Interviewer: The target is yeast protein EGO2: MEAEKQSDIKGTIAFDTHGNVIESTGVGSQRIEDIGDLSKVTLDAEGFAQVQGDSLLVHLYKRNDITLAVYTSAQ

The starting nanobody, numbered sequentially like the target, is: EVQLVESGGGLVQPGGSLRLSCAASGFLFDWFYMSWVRQAPGKGLEWVAVINWDGGSTDYVDSVKGRFTISRDNAKKSLYLQMNSLRAEDTAVYYCARTIFLGGGGNYLYLLVRGQGTLVTVSS

The predicted pose of the binder on its target:
């Protein structure tokens, strides 16, 4: 286990397989249109992926046909 | 509004025990890994323990293995740390944090820190 790296959660979006918003917080509420692109991201066998933008890193988790996108500061 | 509120800290003698609690609200608690992190006086943050979203997998920094136990109760949106056989070097402000699993062959860890923490002082 390596020394921990800090970053803040800036916001979240939870959405279903049809792109309907279940929940949004923080910057996620201003980024709902990201869902179109995020829904196309290939997830690994455990349902995870990362998408890096200019100043934000997006962590994707999918369980039970719902996807959670977590926005953090880029590392 | 996302909140994480730590409690249960206090003054305890070496060899003693404490149980920390973290009450979560305003987010999908059971969709996150959760961690305890601590900050000793004058030091940086140190990751202590992590638990996956249903409690099926846990891990600890070597210095606390066998002494500390992380657990969660998703129905109560709560995270816990049972701390036994406490030592002076465990003195720190303890924070609970949402943790992001990075995937990719079990690579871990990110820690998201919020709130005031709870102070644990281990002193004779």
């Amino acid at each position: 286990m390596e020394a921990e790296k800090q970053s803040d959660i800036k916001g979240t979006i939870a959405f279903d397989t049809h792109g309907n918003v279940i929940e949004s917080t923080g910057v996620g509420s201003q980024r709902i249109e990201d869902i179109g692109d995020l829904s196309k991201v290939t997830l690994d066998a455990e349902g995870f992926a990362q998408v890096q933008g200019d100043s934000l890193l997006v962590h994707l988790y999918k369980r039970n046909d719902i996807t959670l996108a977590v926005y953090t500061s880029a590392q | 509004e996302v909140q994480l509120v730590e409690s249960g800290g206090g003054l305890v003698q070496p060899g003693g025990s404490l149980r920390l609690s973290c009450a979560a609200s305003g987010f999908l608690f059971d969709w996150f890994y959760m961690s305890w992190v601590r900050q000793a006086p004058g030091k940086g943050l140190e990751w202590v323990a992590v638990i996956n979203w249903d409690g099926g997998s846990t891990d600890y920094v070597d210095s606390v293995k066998g002494r500390f136990t992380i657990s969660r109760d998703n129905a109560k949106k709560s995270l816990y740390l049972q701390m036994n056989s406490l030592r002076a070097e465990d003195t720190a402000v303890y924070y609970c944090a949402r943790t992001i699993f990075l995937g990719g062959g079990g690579n871990y860890l990110y820690l998201l820190v919020r709130g005031q923490g709870t102070l644990v002082t281990v002193s004779s």

Designer: All structures and outcomes here are computed predictions, plausible but unverified by measurement.

Interviewer: True or false: with Y110→H in CDR3, the nanobody binds less well.

Designer: Probably true, by prediction. Neither version settles into a reliable pose, so contacts cannot explain it. The start remains the reference, our best design so far.

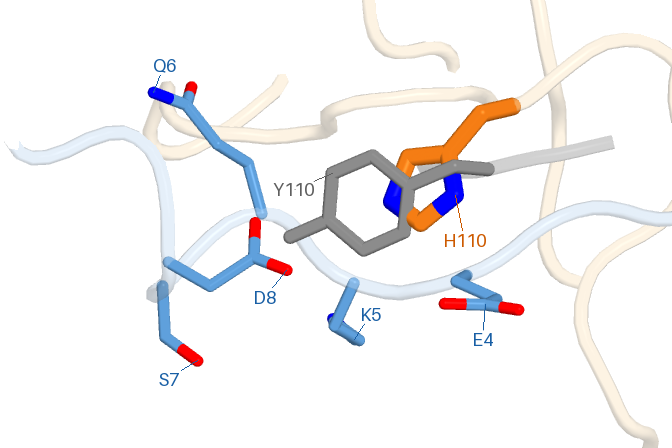
Y110→H near target E4 through D8, with the old side chain gray, the new one orange and target residues blue. In every panel, a dashed line is a polar contact in that particular model; the text counts only contacts that most of the models share.

Interviewer: Does F27→N + I100→V + F101→P make a better or worse binder?

Designer: A far better one in the model, and the new reference. A credible pose appears: in CDR3, V100 rests against target Y61 and P101's backbone hydrogen-bonds to it, while CDR1's N27 grazes target E23. Proline may steady the loop, but the three mutations share the credit.

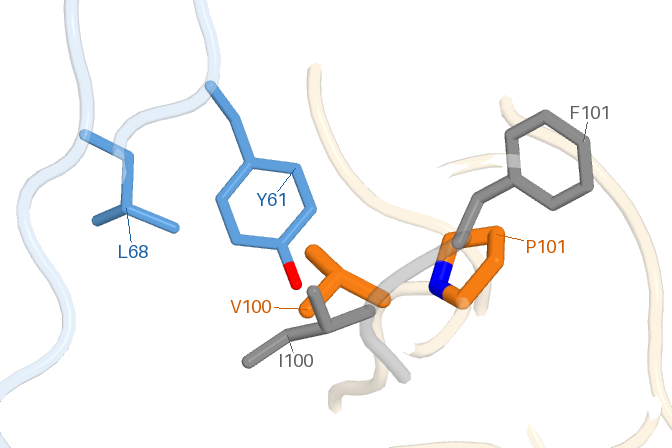
I100→V + F101→P near target Y61 and L68, with the old binder overlaid on the new pose.

Interviewer: Could R98→K + P101→M + L111→W weaken the interaction?

Designer: Yes, the predicted loss is large. K98 keeps the salt bridge to target E23, and W111 adds contacts. However, M101 trades the bond to target Y61 for contact with target M1, and binder F32 leaves target L68, suggesting a disturbed fit against the strands.

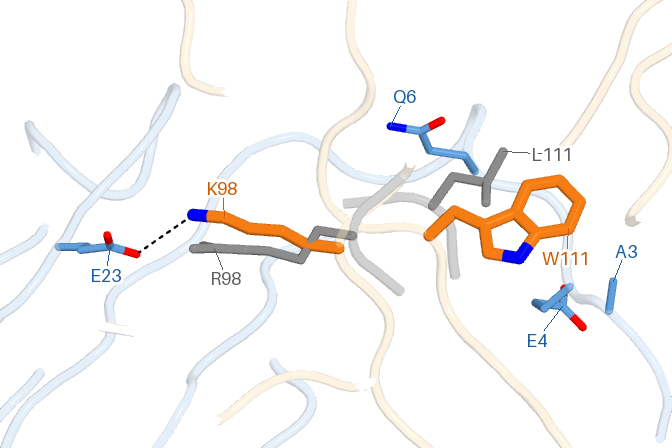
L111→W + R98→K with target A3, E4, Q6 and E23.

Interviewer: Would the G103→M + L111→S variant outcompete the reference?

Designer: No, it is expected to lose. M103 meets target F48 and Q50, and S111 hydrogen-bonds to target E4 and Q6. Those gains leave the decline unexplained, though binder F32 again loses target L68.

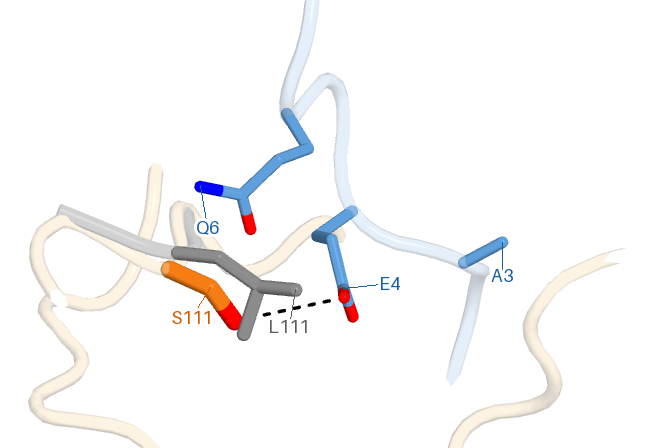
L111→S beside target A3, E4 and Q6.

Interviewer: Is W53→E + R98→Y neutral for binding?

Designer: No, it is modelled as detrimental. In CDR2, E53 replaces packing against target R63 with a salt bridge, but Y98 forfeits the bridge to target E23. That acidic partner plausibly needs a positive side chain opposite it.

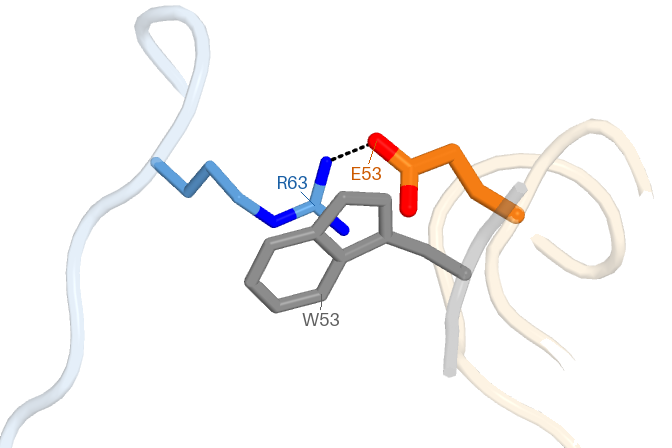
W53→E beside target R63.

Interviewer: True or false: G104→P + Y110→L leaves the binder weaker than the reference.

Designer: True, slightly, in the prediction. P104 only brushes target E46. L110 touches target I9 and V70 but cannot make tyrosine's hydrogen bond to target H59, which may offset that hydrophobic fit.

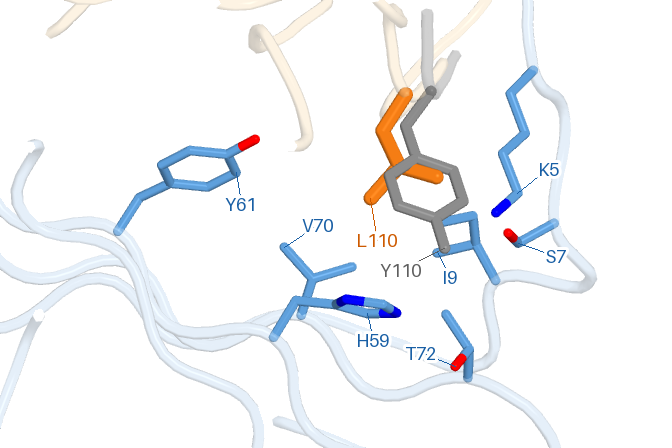
Y110→L among target I9, H59, Y61 and V70.

Interviewer: Is the binder better or worse with V100→W + G103→I?

Designer: Worse, as computed. Both larger residues lie against target Y61, yet binder W31 loses its packing there and P101 its backbone bond. The bulk may displace useful neighbours.

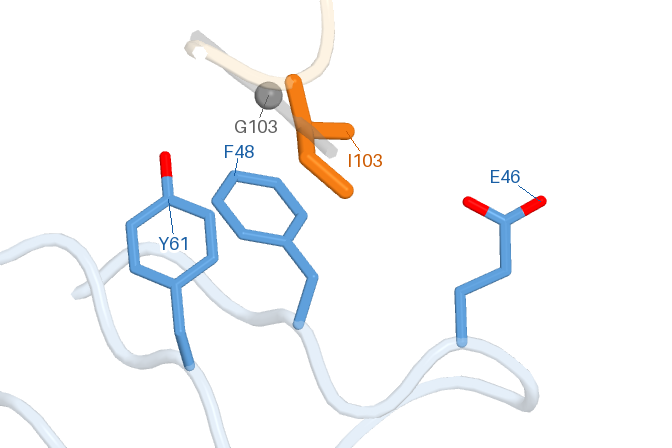
G103→I near target E46, F48 and Y61.

Interviewer: Could W53→Y + L102→F weaken binding?

Designer: Unlikely; predicted binding stays similar. Y53 adds hydrogen bonds to target Y61 and R63. Where leucine made only glancing contact, F102 nestles among target F48, H59, Y61 and V70. Binder V100 and P101 lose their hold on target Y61, perhaps cancelling the gains. The reference stands.

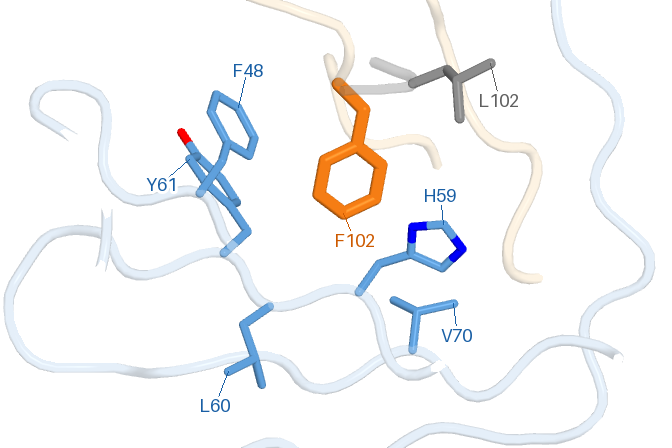
L102→F among target F48, H59, Y61 and V70.

Interviewer: Would L28→K outcompete the reference?

Designer: No, it is predicted to lose badly. CDR1's L28 sits against target I22, and with lysine no dependable pose remains. Burying a charge on that hydrophobic spot is probably too costly.

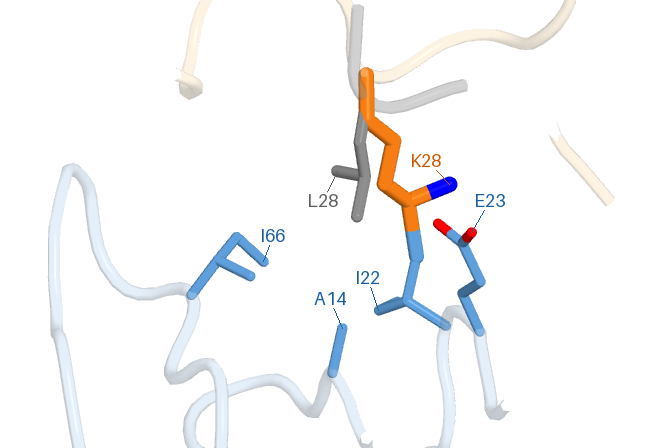
L28→K near target A14, I22, E23 and I66.

Interviewer: Is W31→F + L111→I a neutral change?

Designer: No, the model finds it harmful. F31 keeps tryptophan's packing against target Y61, R63, I66 and L68, but both hydrogen bonds to R63 disappear. I111 still contacts target Q6. The missing indole NH is a reasonable suspect, though neither mutation is isolated.

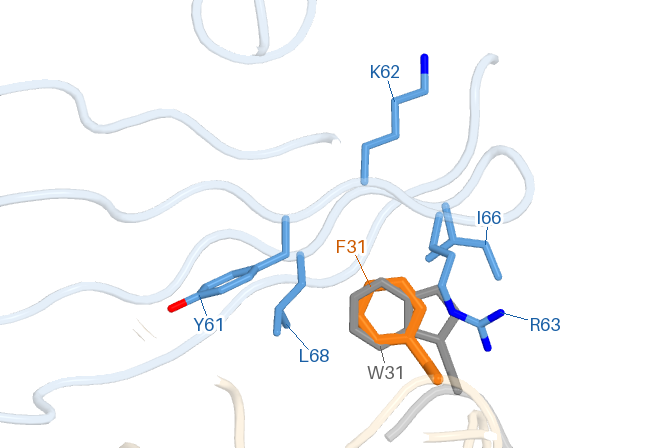
W31→F among target Y61, R63, I66 and L68.

Interviewer: True or false: with V100→Y, binding falls below the reference.

Designer: True, it is predicted to fall. Tyrosine reaches target F48 as well as Y61, but the backbone bonds from binder P101 to target Y61 and binder D30 to target R63 vanish. Together with the tryptophan variant, this suggests that position 100 suits a small residue.

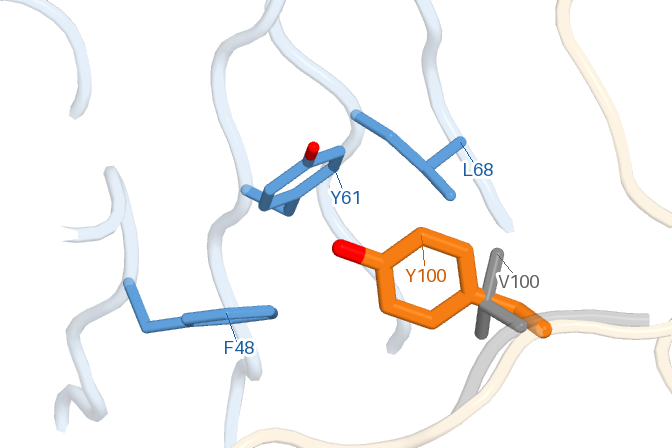
V100→Y near target F48, Y61 and L68.

Interviewer: How would you assess W31→F + P101→L + Y108→T, better or worse?

Designer: Worse, by prediction. F31 retains one hydrogen bond to target R63 but lacks the side-chain one. L101 gives up the bond to target Y61, and T108 the bond to target E2. Any of these losses could contribute.

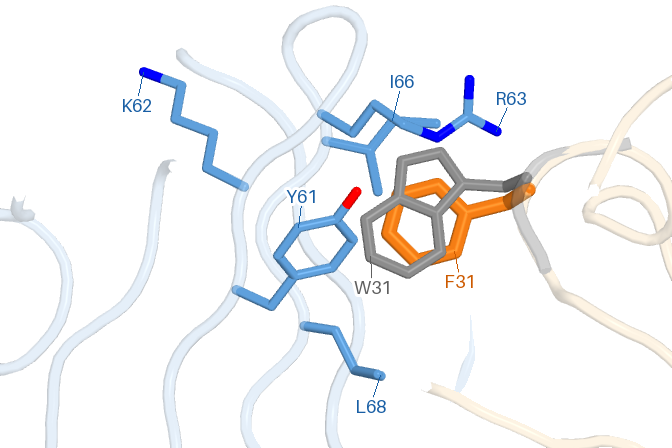
W31→F beside target Y61, R63, I66 and L68.

Interviewer: Could Y33→D + G103→P weaken the interaction?

Designer: Unlikely; a slight strengthening is expected, and this becomes the reference. In CDR1, Y33 has no stable partner, whereas D33 forms a salt bridge with target R63. P103 leans on target H59 and Y61, where glycine offers little. Charge pairing, packing or both may help.

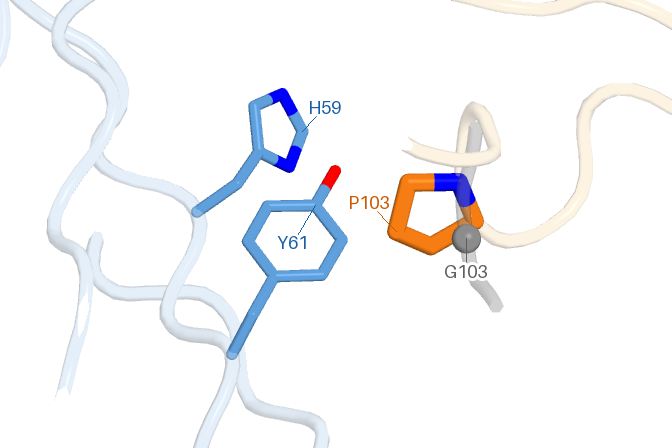
G103→P beside target H59 and Y61.

Interviewer: Would L28→I outcompete this new reference?

Designer: Plausibly not; they are modelled as evenly matched, so leucine stays. Both residues contact target I22 and E23. Given the lysine result, hydrophobic character seems to matter more here than branching.

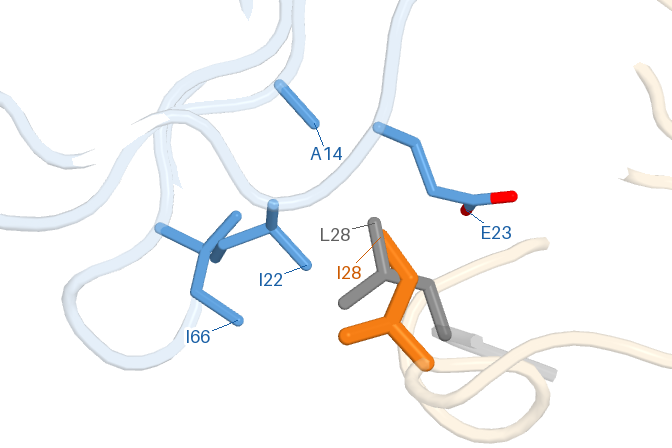
L28→I near target A14, I22, E23 and I66.

Interviewer: Is P103→W neutral as far as binding goes?

Designer: No, it is predicted to help, and becomes the reference. The pose shifts, with tryptophan covering target F48 and Q50 instead of H59 and Y61. Binder Y110 gains a backbone bond to target Q6, while P101 loses its bond to target Y61, so that bond appears dispensable. The broad indole ring plausibly suits target F48's aromatic surface.

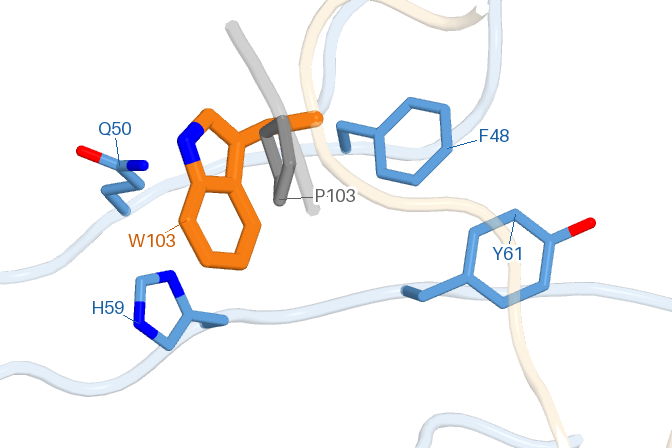
P103→W with target F48, Q50, H59 and Y61.

Interviewer: True or false: L102→I makes the binder less effective.

Designer: Probably true, according to the model. Leucine skims target F48, whereas isoleucine meets target K5 in a shifted pose, and binder P101 loses its packing against target F48 and Y61. Branching near the backbone may reshape the loop.

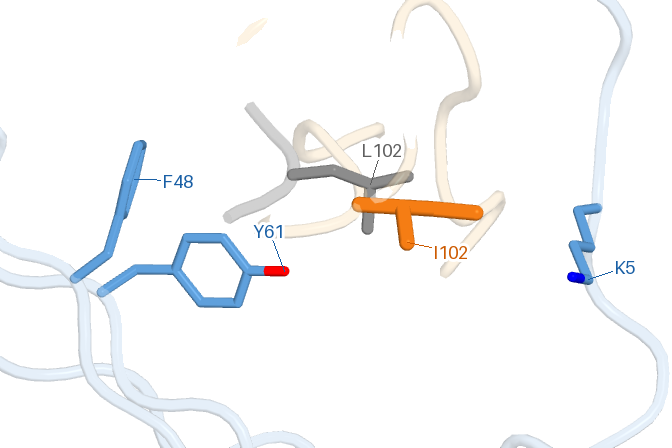
L102→I near target K5, F48 and Y61.

Interviewer: Does W31→F + D33→Y improve or worsen the binder?

Designer: Predicted binding is far worse. Target R63 loses both hydrogen bonds from binder position 31 and the salt bridge from position 33. The pose shifts and several CDR3 contacts go, suggesting that this CDR1 pair anchors the wider interface.

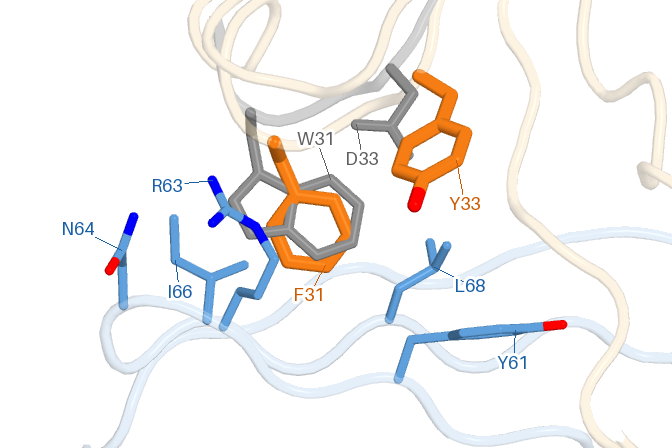
W31→F + D33→Y with target Y61, R63, N64, I66 and L68.

Interviewer: Could W31→F + W103→P weaken the interaction?

Designer: Yes, weaker binding is expected. F31 cannot donate tryptophan's hydrogen bond to the backbone of target R63, and P103 leaves target F48 and Q50 for H59 and Y61. Proline already trails tryptophan there on its own, so F31's share is uncertain.

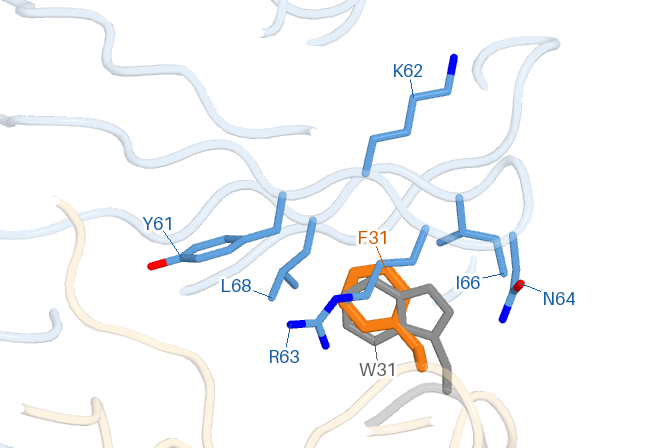
W31→F near target Y61, R63, I66 and L68.

Interviewer: Which variant ranks best overall?

Designer: The one carrying F27→N + Y33→D + I100→V + F101→P + G103→W. It has a confidently modelled interface and is predicted to bind far better than the start.

Its sequence is: EVQLVESGGGLVQPGGSLRLSCAASGNLFDWFDMSWVRQAPGKGLEWVAVINWDGGSTDYVDSVKGRFTISRDNAKKSLYLQMNSLRAEDTAVYYCARTVPLWGGGNYLYLLVRGQGTLVTVSS

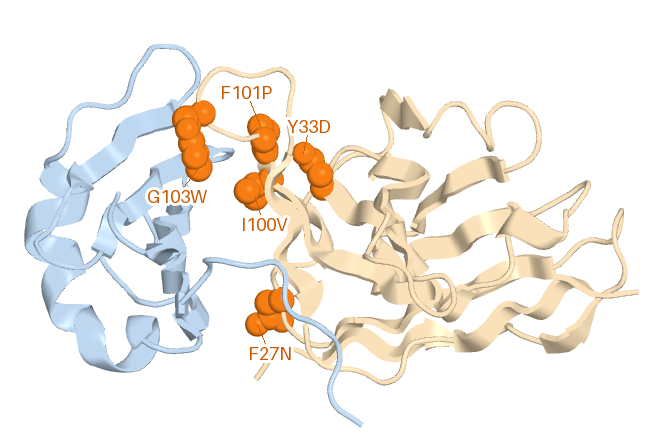
The whole final complex, with the target pale blue, the binder pale orange and side chains that differ from the start as orange spheres.

Interviewer: What does this target want from a binder?

Designer: The predictions favor hydrophobic cover for its strands, supported by two salt bridges. In CDR1, that means leucine or isoleucine at 28 against target I22, F32 against target L68, and W31 across target Y61, R63, I66 and L68, hydrogen-bonding to R63. Acidic D33 pairs with target R63, and basic R98 with target E23.

In CDR3, they favor compact V100 and P101 against target Y61, and a large aromatic at 103 over target F48 and Q50. Binder L109, Y110 and L111 extend the interface to target V70, Q6 and I9 respectively.

They argue against lysine at 28, bulky aromatics at 100 and probably isoleucine at 102. Variants that replace W31, R98 or P101 also fare worse, though always alongside other mutations. Extra contacts seem to offer little when they displace the ones holding the binder against the strands.